The surface this nanobody covered on its target, a bacterial thioredoxin family protein, consisted of a short helix, the loop following it and a nearby strand, with hydrophobic side chains in the middle and polar groups around the rim. All structures and shifts in binding here came from computation, with nothing measured at the bench.

Target sequence: MPEEETGPVIKILGPGCPNCRRLEELVMEVLAELNLAVAVETVKDINEIAAHGVFGTPALIINKEIKVMGKVPGREALKEWLSGLHA

Starting nanobody: QVQLQQSGGGLVQAGGSLRLSCAASGRSFSTRPMGWFRQAPGKEREFVGGIGPGNGRTTYADSVRGRFTISRDDAKATVYLQMNSLKPEDTAVYYCATVEDELYYYYENVYIIWGQGTQVTVSS

Computed backbone of the complex, before any changes:
Amino acid sequence: MPEEETGPVIKILGPGCPNCRRLEELVMEVLAELNLAVAVETVKDINEIAAHGVFGTPALIINKEIKVMGKVPGREALKEWLSGLHA
Amino acid sequence: QVQLQQSGGGLVQAGGSLRLSCAASGRSFSTRPMGWFRQAPGKEREFVGGIGPGNGRTTYADSVRGRFTISRDDAKATVYLQMNSLKPEDTAVYYCATVEDELYYYYENVYIIWGQGTQVTVSS
């Protein structure tokens, strides 16, 4: 049986574009600010990105929900979303 | 060039179901992501969901997750949106979408090709 409780909480989809790097950096900065240790997966392979059916990069997925596509979110919005990960 | 022709839509009571179809012309349907967007009156067009080529992995917006299902039939070059448990707030013009060039996935400037739009109206 696949494990339902393991796997990345956060996925960043993007092939390494400037905004993709900005999103990665922002996520790590906010996680550090919140002192939150959660798994982050970065998907850079174009076939895997396409397999997700998204229409822009970077794309940010948190708890299997897409939060942004084709843009970098504001820091406050990202903090709000990531703060919700405290169980 | 890829062109998208939509069909389906109409008026349905809250709680009801509809299925939208979108047929693509042109090459490389099976290697392209397909998706659905919607635009309610006075609002910006918003992403509803998408389906990748190959294994058909799907991604959905929060507001429709669990109620809408996207599928594709590569032999018919057609993508579908099955909408269940419809709510009045689902009322919108629905647009089928794909990308102009599958290689543009690498870059932030994805150029989207749109269908003509299909009205869905959900009465309460």

Numbering is sequential along each chain and follows no antibody scheme. At the start, the binder's framework residues F37 and F47 lay against target F55 and M69, CDR2 met target A50, H52 and I66, and CDR3 stretched from target F55 across the helix to P15, C17 and N19. Each substitution was made on the current lead, initially this starting design, and compared with it.

The first design had G to F at position 35, a CDR1 site that only grazed target F55. Predicted affinity was lower, and the model could not place the variant with confidence. Glycine has no side chain, so a phenyl ring may have taken up room that the target loop needed.

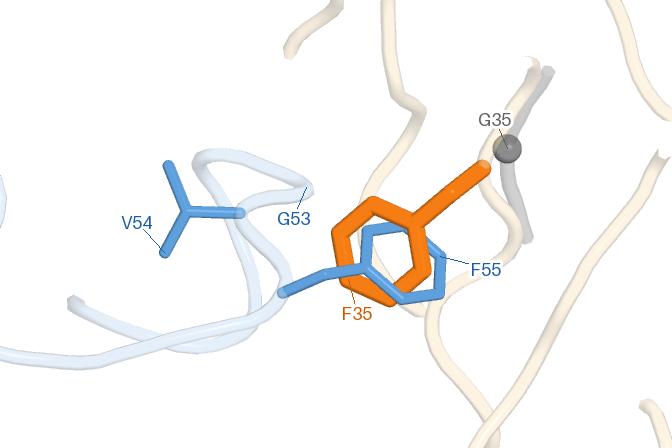
G to F at position 35, overlaid on the earlier pose near target G53, V54 and F55, with the old side chain gray, the new one orange and target residues blue. Only one of the repeated predictions is pictured each time, with dashes for its possible hydrogen bonds; the text follows the consensus of the predictions, so the two can differ.

In CDR3, Y to F at position 105 removed the hydroxyl from a ring resting on target I49 and A50. The prediction was essentially unchanged, so tyrosine stayed. The phenylalanine contacted target I46, I49, A50, F55 and T57, with a backbone hydrogen bond to T57, while binder E108 lost its contact with target C17 and its hydrogen bonds to N19. Those gains and losses may have cancelled.

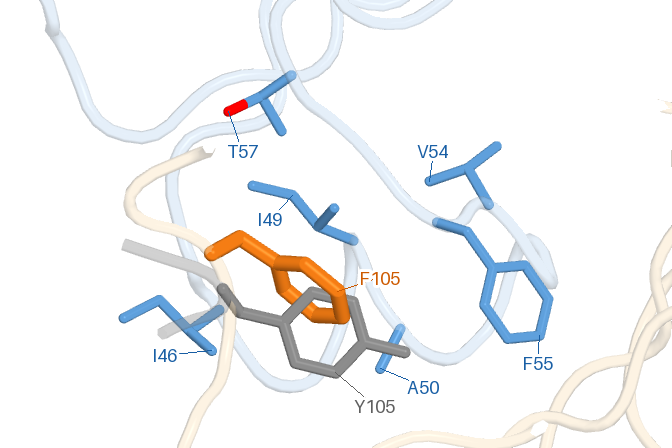
Y to F at position 105, with target I46, I49, A50, V54, F55 and T57.

P to I at position 33 replaced a CDR1 proline in light contact with target A50, G53, V54 and F55. The calculation disfavored it. No reliable pose emerged, so it is only an inference that proline's compact, rigid ring suited the approach to this loop.

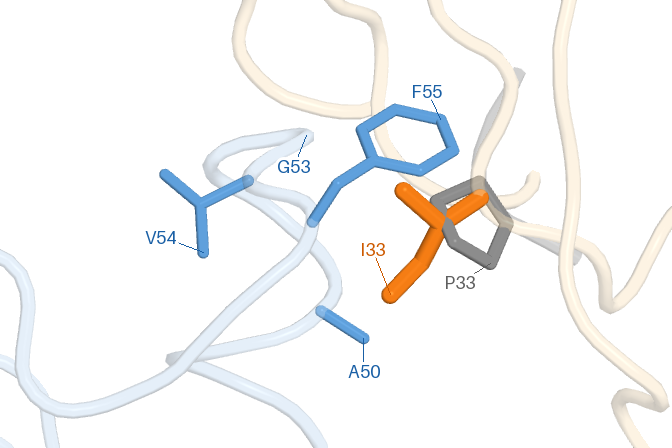
P to I at position 33, overlaid on the earlier pose beside target A50, G53, V54 and F55.

V to I at position 99 added one carbon to a CDR3 side chain lying against target F55. This design came out ahead in the prediction and became the current lead. Isoleucine met the same partner, and probably filled the space beside the aromatic ring more completely while keeping valine's branched shape.

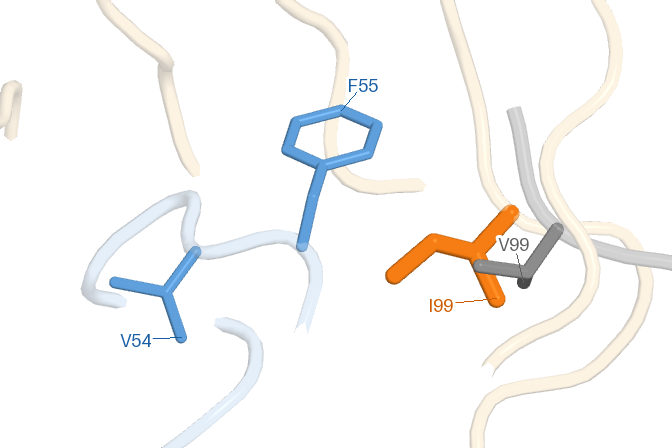
V to I at position 99, with target V54 and F55.

I to L at position 99 then swapped that isoleucine on target F55 for its isomer. By the model, the variant was far less likely to bind, and it had no dependable pose. The two residues are equal in size and similarly hydrophobic, which points to shape: valine and isoleucine both branch at the beta carbon, whereas leucine branches farther out. Isoleucine was retained.

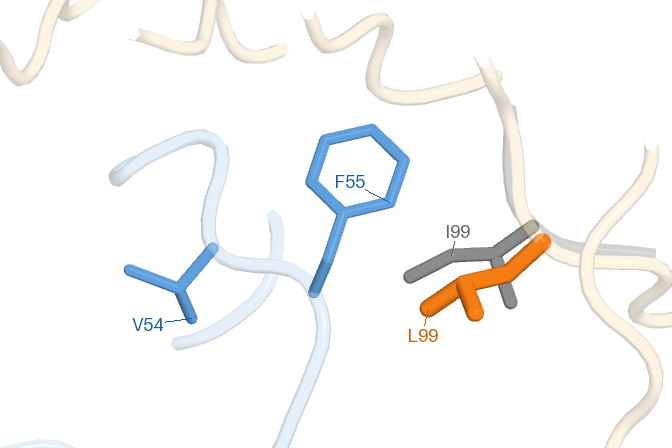
I to L at position 99, overlaid on the earlier pose near target V54 and F55.

E to L at position 102 changed a CDR3 glutamate that brushed target I46 and A50. Predicted affinity was higher, and L102 joined I99 in the current lead. The leucine settled against target A50. This face of the helix is largely nonpolar, so it plausibly suited a hydrocarbon better than a carboxylate, which is costly to pull out of water.

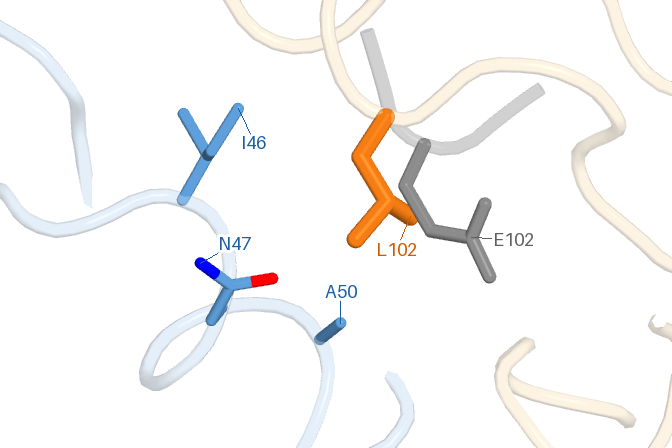
E to L at position 102, with target I46, N47 and A50.

In CDR2, R to Y at position 57 replaced an arginine that leaned on target H52 and hydrogen bonded to it, close to the like charge of target K11. The two designs came out level in the prediction, and arginine remained. Tyrosine still touched H52, and main-chain hydrogen bonds appeared between it and target A51 and between binder Y60 and target I66. These bonds and the relief of repulsion may only have repaid the lost bond to H52.

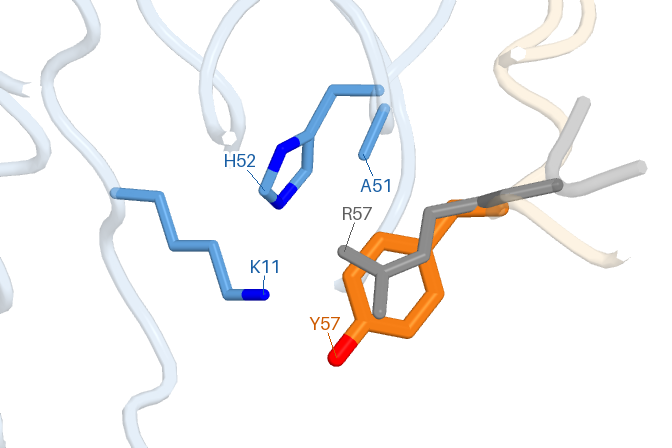
R to Y at position 57, with target K11, A51 and H52.

I to W at position 112 enlarged another CDR3 residue in contact with target F55. The substitution was computed to be unfavorable. Tryptophan touched target F55 and M69 and hydrogen bonded to the F55 backbone, and binder E108 gained a bond to the backbone of target N19, but binder A97 lost its contact with F55. The bulky indole may have disturbed the fit around that ring, at a cost the added contacts did not cover.

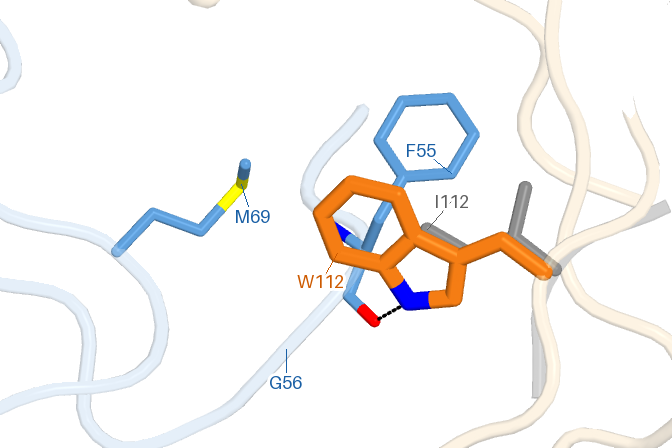
I to W at position 112, with target F55, G56 and M69.

Next came Y to A at position 105. In the current lead, this tyrosine lay against target I46, I49, A50, V54 and T57, hydrogen bonding to the V54 backbone and, through its own backbone, to T57. The alanine design came out behind in the prediction. Alanine held no consistent contact, while neighboring binder Y106 picked up target I49, A50 and the bond to V54. Apparently a second ring could move into the vacancy without fully making up for the first.

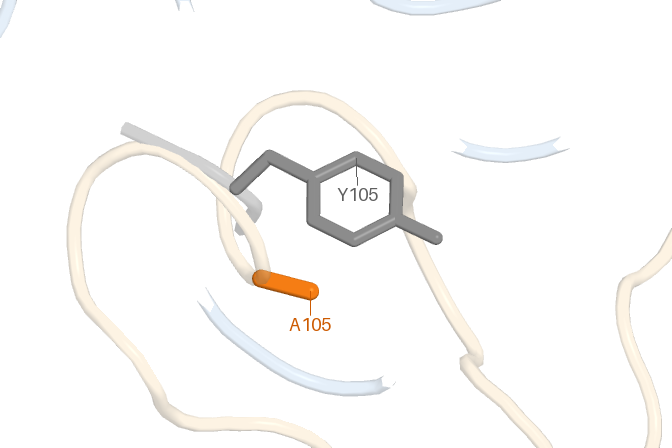
Y to A at position 105, with the previous binder overlaid on the new pose and no target residue near enough to draw.

L to I at position 102 moved the branch point of the side chain resting on target A50. The calculation had no real preference, so leucine was kept. Isoleucine reached target I46 and N47 as well as A50. The helix surface seemed to accept either hydrophobic shape, unlike the site occupied by binder position 99.

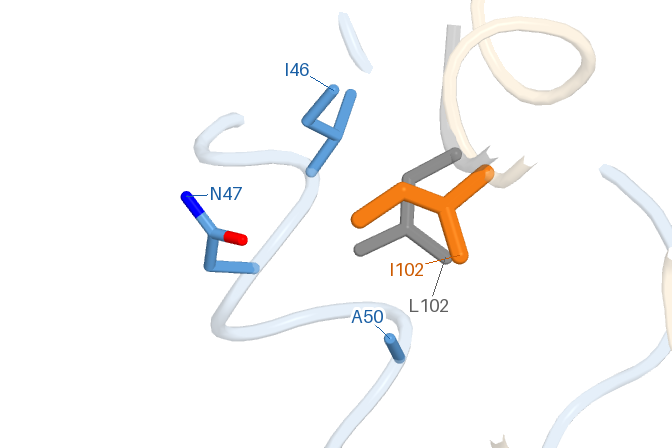
L to I at position 102, with target I46, N47 and A50.

G to Y at position 35 put a phenol where glycine had skimmed target F55. Predicted affinity was much lower. The tyrosine contacted target G53, V54 and F55 and hydrogen bonded to the V54 backbone, but binder F37, A97 and Y105 lost their packing against target M69, F55 and V54, respectively. Together with the phenylalanine result, this suggested that a large ring here acted as a wedge between the proteins.

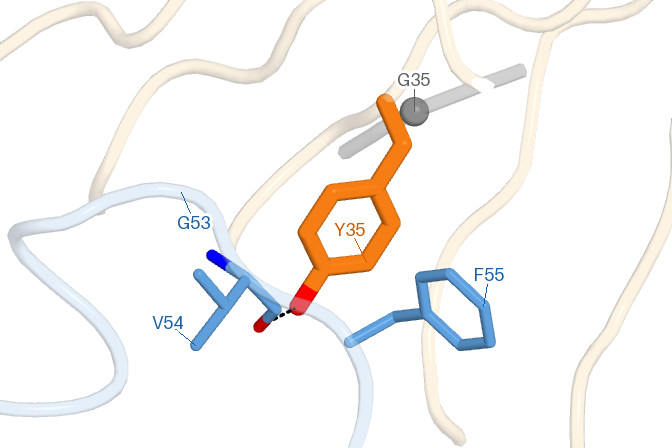
G to Y at position 35, with target G53, V54 and F55.

P to N at position 33 introduced an amide in place of the proline, which by now sat against target A50. The calculation strongly disfavored this design. Asparagine hydrogen bonded to the backbone of target V54 and touched F55, while binder Y105 came away from target I46. Since a nonpolar and a polar replacement had both fallen behind, proline's shape or its restraint on CDR1 was probably what mattered.

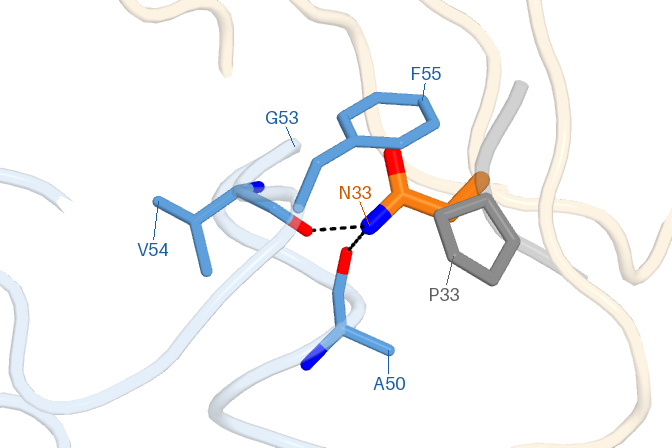
P to N at position 33, with target A50, G53, V54 and F55.

L to K at position 103 placed a charge on a CDR3 residue at the fringe of target I46. Predicted affinity hardly moved, and the substitution was not kept. Lysine was just as peripheral, presumably leaving its charged end in water.

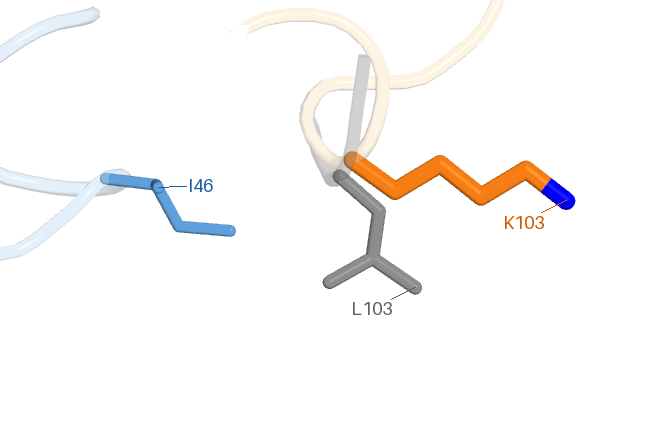
L to K at position 103, with target I46.

M to Y at position 34 altered a CDR1 residue with only marginal contact to target F55. By the model, this design was about as likely to bind as the current lead, which stood. Tyrosine engaged F55 no more closely. This side chain usually points into the nanobody's core, which could explain why it behaved so differently from its two neighbors.

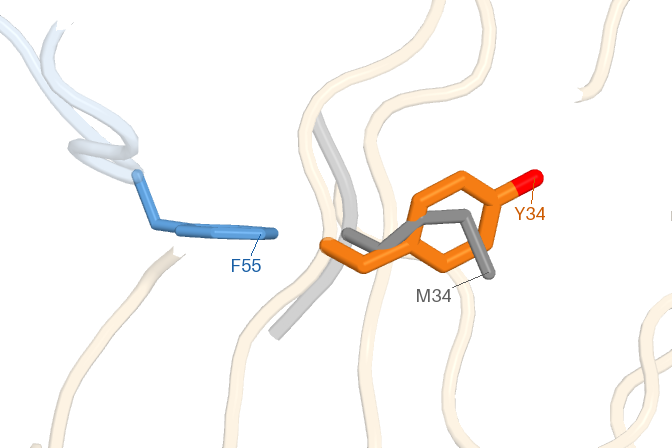
M to Y at position 34, with target F55.

Y to I at position 105 put a branched aliphatic residue in place of the ring spanning target I46, I49, A50, V54 and T57. It came out far behind in the prediction. Isoleucine touched only target P15, and the hydrogen bonds to V54 and T57 were gone. With phenylalanine tolerated earlier and alanine disfavored, the likely requirement was a flat aromatic ring, beyond simple hydrophobicity.

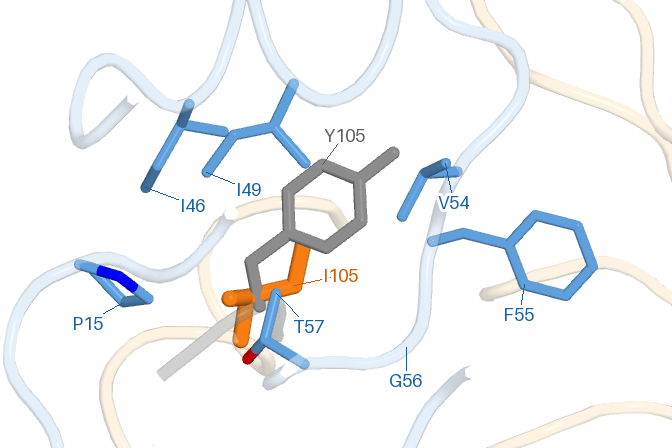
Y to I at position 105, with target P15, I46, I49 and V54 through T57.

I to N at position 51 made a CDR2 residue polar where it lightly met target G53. The substitution was computed to be neutral and was left out. Asparagine stayed at the margin of G53, while binder P33 gained a contact with target F55 and binder F47 lost one, perhaps an even trade.

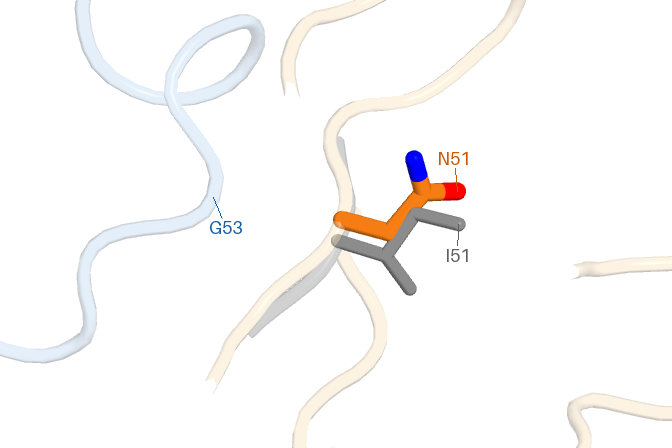
I to N at position 51, with target G53.

P to L at position 53 exchanged the CDR2 proline that rested on target A50. Predicted affinity was about the same, so proline remained. Leucine made the same contact, suggesting that either nonpolar side chain could cover this small patch.

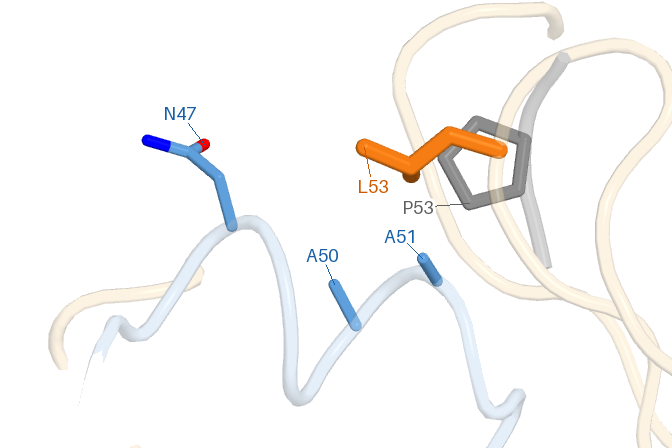
P to L at position 53, with target N47, A50 and A51.

Y to L at position 106 removed a CDR3 ring lying against target P15 and I46. The calculation neither favored nor disfavored it, and the current lead was unchanged. Leucine held on to P15 but not I46. That loss may have mattered little because binder Y105 also covered I46.

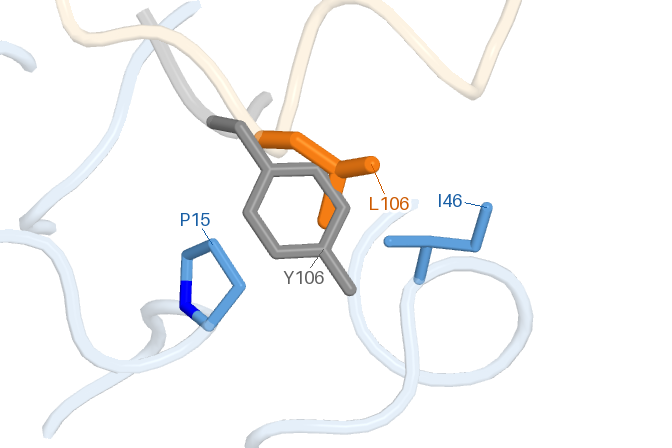
Y to L at position 106, with target P15 and I46.

T to Q at position 59 lengthened a CDR2 residue that hydrogen bonded to the backbone of target H52 and touched target I66. The model rated this design more likely to bind, and it became the current lead. Glutamine kept the bond to H52 and gave up the I66 contact. Its longer reach might have allowed better bonding geometry, but the contacts alone did not explain the gain.

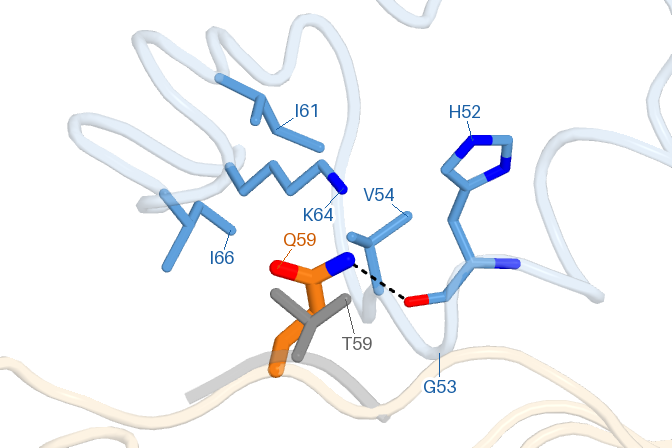
T to Q at position 59, with target H52, G53, V54, I61, K64 and I66.

The best design overall carried V to I at position 99, E to L at position 102 and T to Q at position 59. Its predicted affinity was far higher than that of the starting nanobody, although confidence in the modelled interface was only moderate.

Final sequence: QVQLQQSGGGLVQAGGSLRLSCAASGRSFSTRPMGWFRQAPGKEREFVGGIGPGNGRTQYADSVRGRFTISRDDAKATVYLQMNSLKPEDTAVYYCATIEDLLYYYYENVYIIWGQGTQVTVSS

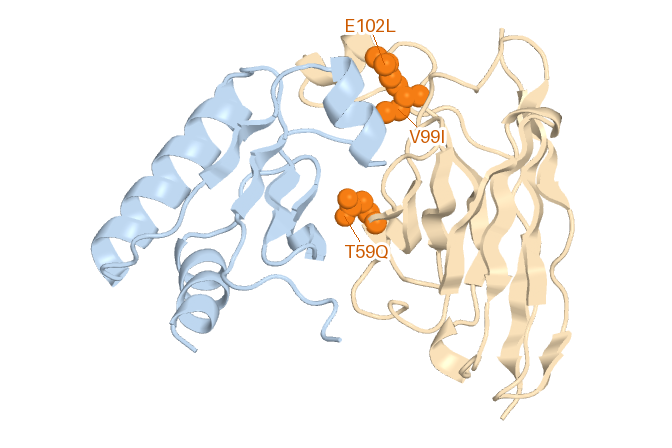
The whole final complex, with the target pale blue, the binder pale orange and the substituted side chains Q59, I99 and L102 as orange spheres.

Taken together, the predictions favored a closely fitted hydrophobic pocket around target F55, built from binder F37, F47, A97, I99 and I112, with the two phenylalanines also covering target M69. Position 99 did best with beta-branched isoleucine. Against the target helix and the loop after it, they favored an aromatic ring at binder position 105 and an aliphatic residue, leucine or isoleucine, at 102. On the polar rim, glutamine was preferred to threonine at 59, bonded to the backbone of target H52. The final model also paired binder R65 with target E65 in a salt bridge and binder E108 with target N19 in a hydrogen bond, though no substitution tested either. Binder positions 34, 51, 53, 57, 103 and 106 each tolerated the one alternative tried.

The substitutions to avoid, by these calculations, were large rings in place of binder G35 or I112, replacement of P33, leucine at 99 and loss of the ring at 105. Several of those added hydrogen bonds to the target and still fell behind, so the predictions favored preserving the fit around the target's F55 loop over gaining new contacts with it.